# Tuning a minibinder against Mitochondrial Rho GTPase 1

The target is the Miro domain of human Mitochondrial Rho GTPase 1: RNVFRCNVIGVKNCGKSGVLQALLGRNLMRQKKIREDHKSYYAINTVYVYGQEKYLLLHDISESEFLTEAEIICDVVCLVYDVSNPKSFEYCARIFKQHFMDSRIPCLIVAAKSDLHEVKQEYSISPTDFCRKHKMPPPQAFTCNTADAPSKDIFVKLTTMAMY

The starting binder, our first baseline: NSSDESVRKLSREELIELIEALLHMYESLSAERRRIIEAKLPFMSKSELIRLYMELRRIVEEEQREEERQ

Computed backbone of the complex, before any changes:
């Protein structure tokens, strides 16, 4: 397999647009217009895994109380919270527990806007403890602030998780 | 040209997935025209799908370059 689907999930304005554009080298703020018309957002990411070219399809899933079956079916899930927004991790935890905790679909938690001052998340346990409890990799720090070039490590990790 | 070789290694189903994503990224394409193209995809040969993918990729890349200049 060479094409893998990644659903990107998080509260509105949590930085998932930055995740979608980091490998395209584009400012996602200029592409928000497309989402309003279709209530969805896509990106195609070419990722090299051990010298082999893979395609990671990123699909921005709108914030919602529930996900549809079409929004649950994917190869890997990217759950995004904002380190500076104390209410943003609770959404990630709820969606994981509702739809993915008992599934075989791998999940990665991304701590977005990692260049900003980190605040305590309003949830019963920390994101790090949540990942440990559910046997997930630790939260992956991410920022699209151009002062430091965006890391592409999360896309390689997502693709590798989707493959194995 | 390097991406031409990698695209030829994809299955028809994988090509269709990429094309559907590009159709949703194509800002100037109407929803009506998108649905017409999507309905044809299951009946297209692999060579036709590759040509469509390359054309759509070129168009979407040009649209994104146009936006960056603004």
């Amino acid at each position: 397999r060479n094409v893998f689907r990644c659903n990107v999930i998080g509260v509105k304005n949590c930085g998932k647009s930055g995740v979608l554009q980091a490998l395209l080298g584009r400012n996602l703020m200029r592409q928000k217009k497309i989402r309003e018309d279709h209530k969805s957002y896509y990106a195609i990411n070419t990722v090299y895994v051990y010298g082999q070219e893979k395609y990671l399809l990123l699909h921005d899933i709108s914030e919602s109380e529930f996900l549809t079956e079409a929004e649950i079916i994917c190869d890997v899930v990217c759950l995004v919270y904002d380190v500076s927004n104390p209410k943003s991790f609770e959404y990630c935890a709820r969606i994981f527990k509702q739809h993915f905790m008992d599934s075989r679909i791998p999940c990665l938690i991304v701590a977005a806007k990692s260049d900003l001052h980190e605040v305590k998340q309003e949830y019963s346990i920390s994101p790090t403890d949540f990942c440990r409890k559910h046997k997930m990799p630790p939260p992956q720090a991410f920022t699209c602030n151009t002062a430091d070039a965006p890391s592409k490590d999360i896309f390689v990790k997502l693709t590798t998780m989707a493959m194995y | 040209n390097s991406s031409d070789e990698s695209v030829r290694k994809l299955s028809r189903e994988e090509l269709i997935e990429l094309i559907e994503a590009l159709l949703h990224m194509y800002e100037s394409l109407s929803a009506e025209r998108r649905r017409i193209i999507e309905a044809k995809l299951p009946f297209m040969s692999k060579s036709e799908l590759i040509r469509l993918y390359m054309e759509l990729r070129r168009i979407v890349e040009e649209e994104q370059r146009e936006e960056e200049r603004q």

All structures and outcomes here are computed predictions, unverified by experiment.

## The hydrophobic face of helix 2

Is L18Y+M25F+E68N+Q70A expected to be a poorer binder than the baseline? Binder Leu18 rests against target Val3, Ile44, Tyr55 and Leu57, while binder Met25 covers target Tyr42, Ala43 and Ile44. The other two sites contribute little contact. Yes, it is predicted to be far poorer. No reliable pose emerges, but the aromatic rings may be too bulky for this surface.

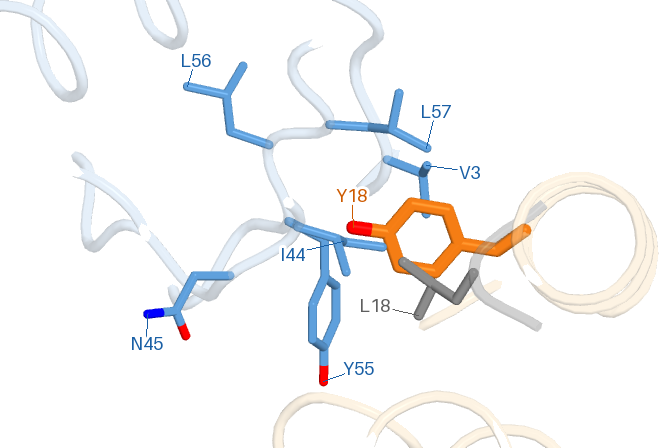
L18Y, with the old side chain in gray, the new in orange, and target residues including Val3, Ile44 and Tyr55 in blue. In every panel, a dashed line is a polar contact in that particular model; some don't hold up in repeat predictions, and the text doesn't count them.

Is L10N+L18W+A21Y+E61S predicted to bring stronger binding? Besides Leu18, it replaces binder Leu10, which touches target Asn2, Val3 and Tyr55, and binder Ala21, which meets target Ile44. Binder Glu61 has no lasting contact. No, modelled binding weakens sharply. The binder's placement is uncertain, perhaps because it loses one hydrophobic contact while crowding others.

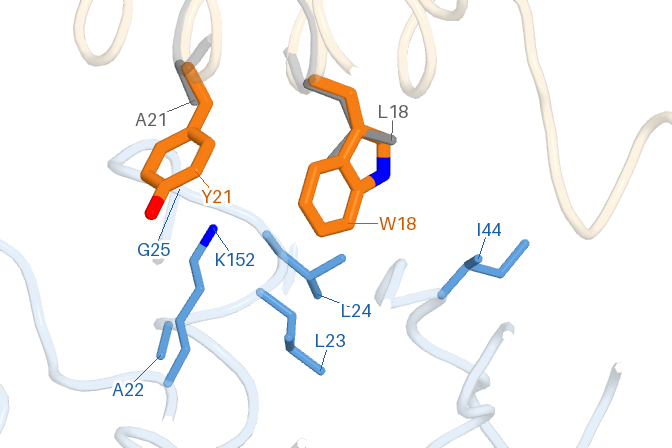
L18W+A21Y near target Leu23, Leu24 and Ile44, with the old binder overlaid on the new pose.

## Around target Tyr55 and Tyr42

Would V7Q+R34T hurt the binder's predicted grip? Binder Val7 only grazes target Tyr55, and binder Arg34 has no regular partner. No, binding is expected to hold steady, and the baseline stays. The new residues hydrogen-bond to target Tyr55 and Lys32 respectively, but binder Ser6 loses its bond to that tyrosine, so gains and losses may cancel.

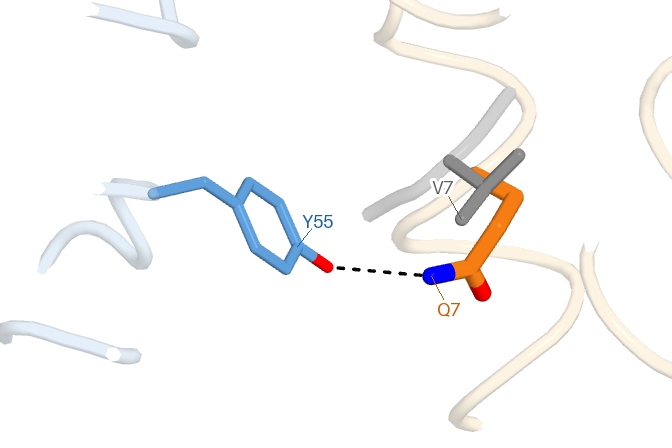
V7Q beside target Tyr55.

Does computed binding get worse or better with A21T+H24K+E67L? Binder Ala21 and His24 lie against target Ile44 and Tyr42 respectively, and the backbone of binder Glu67 hydrogen-bonds to target Arg30. Far better, the prediction says, and this design becomes the baseline.

Binder Thr21 and Lys24 keep the same partners, while Leu67 has no stable contact. The pose shifts, bringing binder Gln64 against target Leu24 and binder Glu17 into a salt bridge with target Arg5. That bridge also appears in the previous design without benefit, so better overall seating may matter more. No single mutation can take the credit.

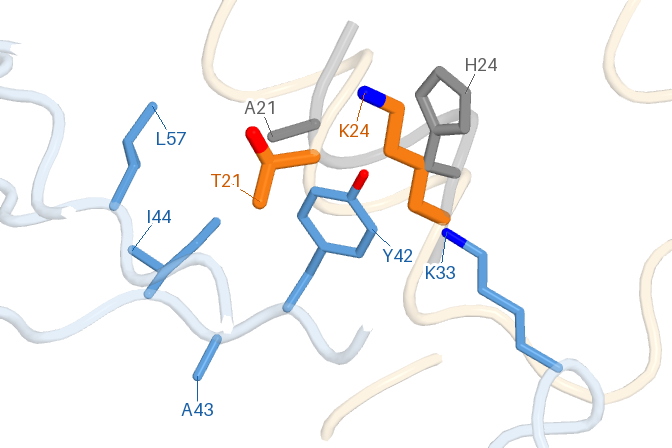
A21T+H24K near target Tyr42, Ala43 and Ile44.

## Along the target's strands

Does S6Y+L18A+M25W damage the interface? Binder Ser6 hydrogen-bonds to target Glu53 and Tyr55, while binder Leu18 and Met25 cover the patch around target Ile44. Yes, predicted binding suffers badly. There is no dependable pose to inspect, but alanine could leave a cavity where tryptophan overfills the neighboring space.

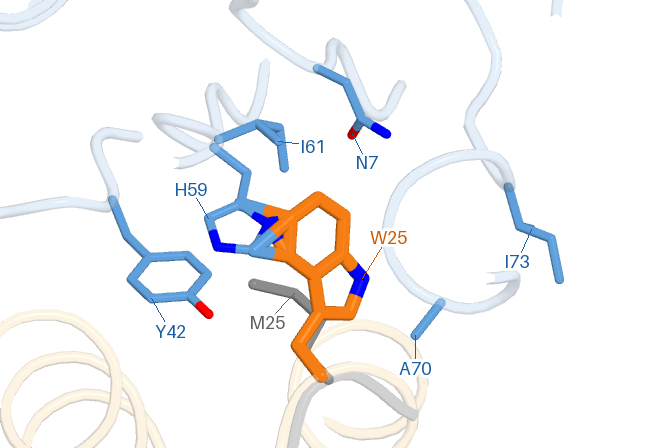
M25W near target Tyr42, His59 and Ile61, with the old binder overlaid on the new pose.

Is S6V+L18Y+M25S+E68T modelled as a poorer binder than the baseline? It changes the same three contact residues, plus binder Glu68, which currently has no partner. Yes, it is predicted to be much poorer. The binder docks differently, with its Val6 and Tyr18 against target Ile44 and its Ser25 hydrogen-bonded to target Arg5 and Tyr42. New polar bonds apparently cannot replace the original hydrophobic fit.

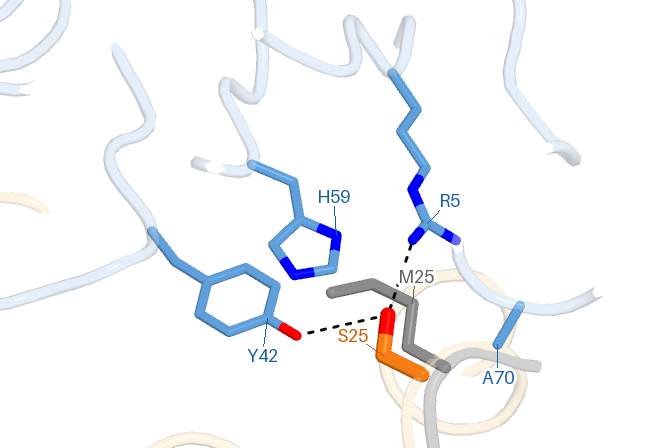
M25S near target Arg5, Tyr42 and His59, with the old binder overlaid on the new pose.

## Helix 4 and the Val3 patch

Does M54F+I59A strengthen predicted binding? Binder Met54 and Ile59 sit in helix 4, and neither engages the target. Yes, modelled binding is slightly stronger, and both mutations join the baseline. Neither new residue engages the target either. Binder Glu27 reaches target His38 while other contacts disappear, so the contacts do not clearly explain the gain.

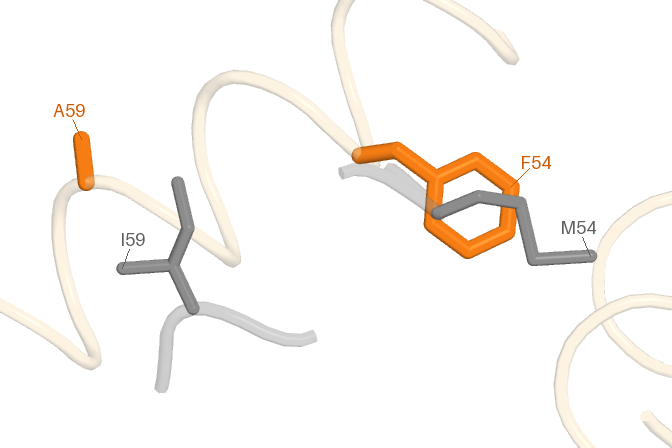
M54F+I59A, with no target residue near enough to draw.

Would E5K+E17L+L18V+Y26R loosen the modelled grip? Binder Glu17 touches target Val3, and binder Leu18 now meets target Ile44 and Tyr55. The other sites lack lasting contacts. No, the predicted grip improves slightly, making this the baseline. Binder Leu17 and Val18 both rest on target Val3, and binder Ser6 and the Val7 backbone hydrogen-bond to target Tyr55. A more hydrophobic setting for the target's valine may help, though no mutation is tested alone.

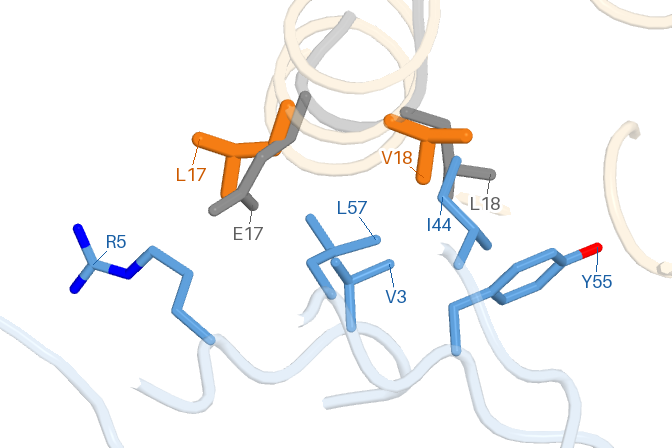
E17L+L18V near target Val3, Ile44 and Tyr55.

## The N-terminus and helix 2

Is computed binding worse or better with S2F+R8Y+Y53F? Binder Ser2 and Tyr53 only brush target Glu53 and Tyr55 respectively, and binder Arg8 has no partner. Neither, according to the prediction, so the baseline stands. Binder Phe2 reaches target Ile44 and Tyr55, but the backbone bond from binder Val7 disappears, possibly offsetting that gain.

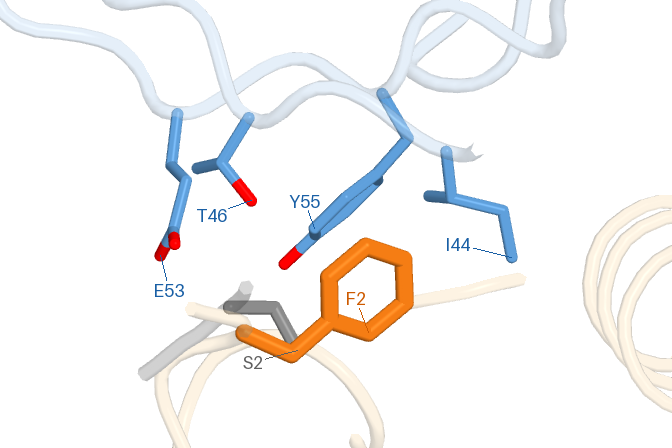
S2F near target Ile44, Glu53 and Tyr55.

Does V7L+E14M+V18L+M25V harm the interface? Binder Val7 and Val18 contact target Tyr55, binder Glu14 hydrogen-bonds to the backbone of target Asn2, and binder Met25 spans target Tyr42 to Ile44. Yes, computed binding suffers greatly, with no trustworthy pose. Earlier baselines accommodate Leu18, so suspicion falls on the other mutations. A short, branched valine may lack methionine's reach.

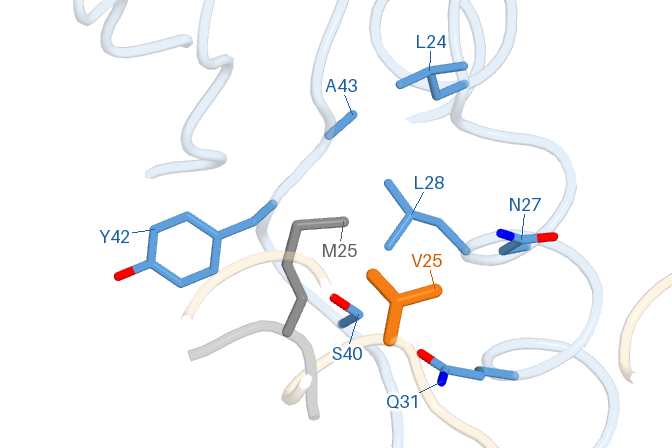
M25V near target Leu24, Tyr42 and Ala43.

## The rim of the interface

Is K24L+E27P+E32S expected to be a poorer binder? Binder Lys24 leans on target Tyr42, binder Glu27 skims target His38, and binder Glu32 makes no stable contact. No, it is predicted to be equivalent, and the baseline stays. Binder Leu24 keeps the tyrosine contact, suggesting that a positive charge is not essential there.

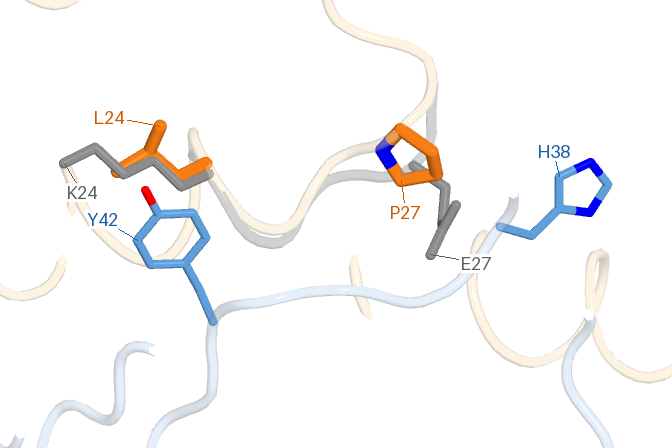
K24L+E27P beside target His38 and Tyr42.

Is S3F+E27T+R65D+L67D predicted to bring stronger binding? Binder Ser3 hydrogen-bonds to target Glu53. Binder Leu67 and, faintly, Glu27 touch target His38, while binder Arg65 has no partner. No, computed binding weakens slightly, and the design is dropped. Binder Phe3 gains contacts including target Tyr48, and binder Asp65 forms a salt bridge with target Arg30. These may not repay losing the leucine contact and helix 1's hydrogen bonds to target Tyr55.

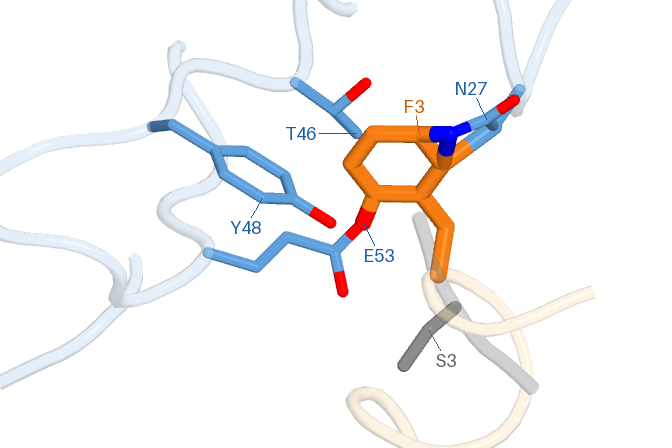
S3F near target Asn27, Thr46, Tyr48 and Glu53.

Would E14D+T21H+E27I hurt the predicted grip? Binder Glu14 contacts target Asn2 and Val3, binder Thr21 meets target Ile44, and binder Glu27 grazes target His38. No, binding is expected to hold, leaving the baseline unchanged. Binder Asp14 preserves the hydrogen bond to target Asn2, and binder His21 adds bonds to the backbone of target Ala43 and Leu58. The cost of burying polar groups may cancel their benefit.

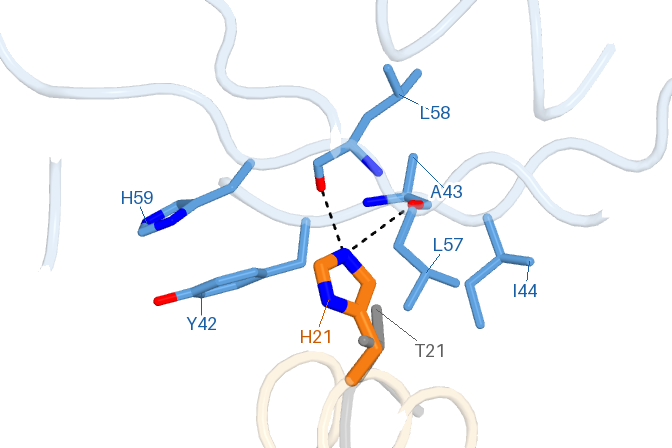
T21H near target Tyr42, Ala43, Ile44 and Leu58.

Does N1S+S30P make modelled binding worse or better? Binder Asn1 and Ser30 lie in loops without lasting target contacts. Most likely neither, by the prediction, and the baseline remains. The backbones of binder Ser1 and Ser2 hydrogen-bond to target Tyr48 and Glu53 respectively, but bonds from a presumably flexible chain end may be worth little.

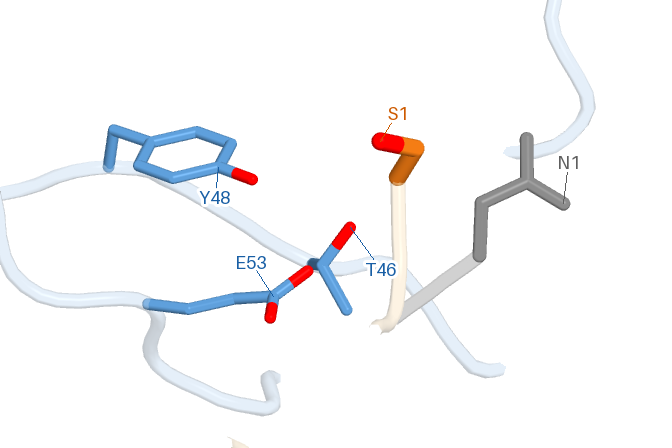
N1S near target Thr46, Tyr48 and Glu53, with the old binder overlaid on the new pose.

## The whole interface

The best design combines A21T+H24K+E67L, M54F+I59A and E5K+E17L+L18V+Y26R, and is predicted to bind far better than the start: NSSDKSVRKLSREELILVIETLLKMRESLSAERRRIIEAKLPFMSKSELIRLYFELRRAVEEEQRELERQ

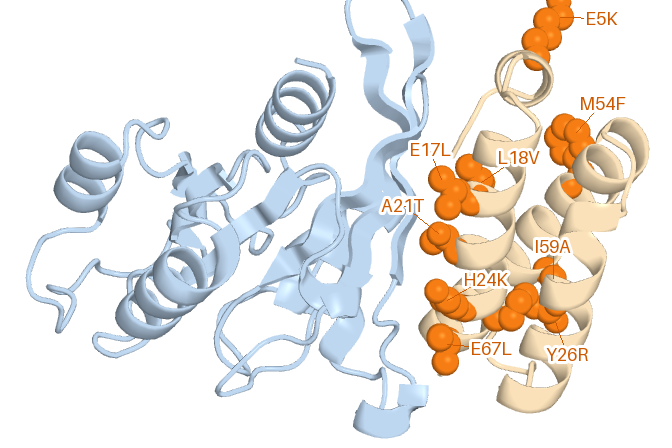
The final complex, with the target in pale blue, the binder in pale orange and the changed side chains as orange spheres.

The predictions favor a hydrophobic strip of moderately sized side chains over the target's strands. Binder Leu10, Leu17 and Val18 surround target Val3, while binder Thr21, Leu22 and Met25 cover target Ile44. Position 18 suits leucine or valine, position 21 also tolerates histidine, and position 24 accepts lysine or leucine against target Tyr42.

At the edges, the favored design is polar. Binder Ser3 and Ser6 bond to target Glu53, an acid at binder position 14 holds the backbone of target Asn2, and binder Glu68 pairs with target Arg30.

The predictions argue against replacing binder Met25 or putting an aromatic residue or alanine at position 18. Every such design fares far worse, although each carries other mutations too. Extra contacts at the rim bring no reliable gain, so preserving the central fit comes first.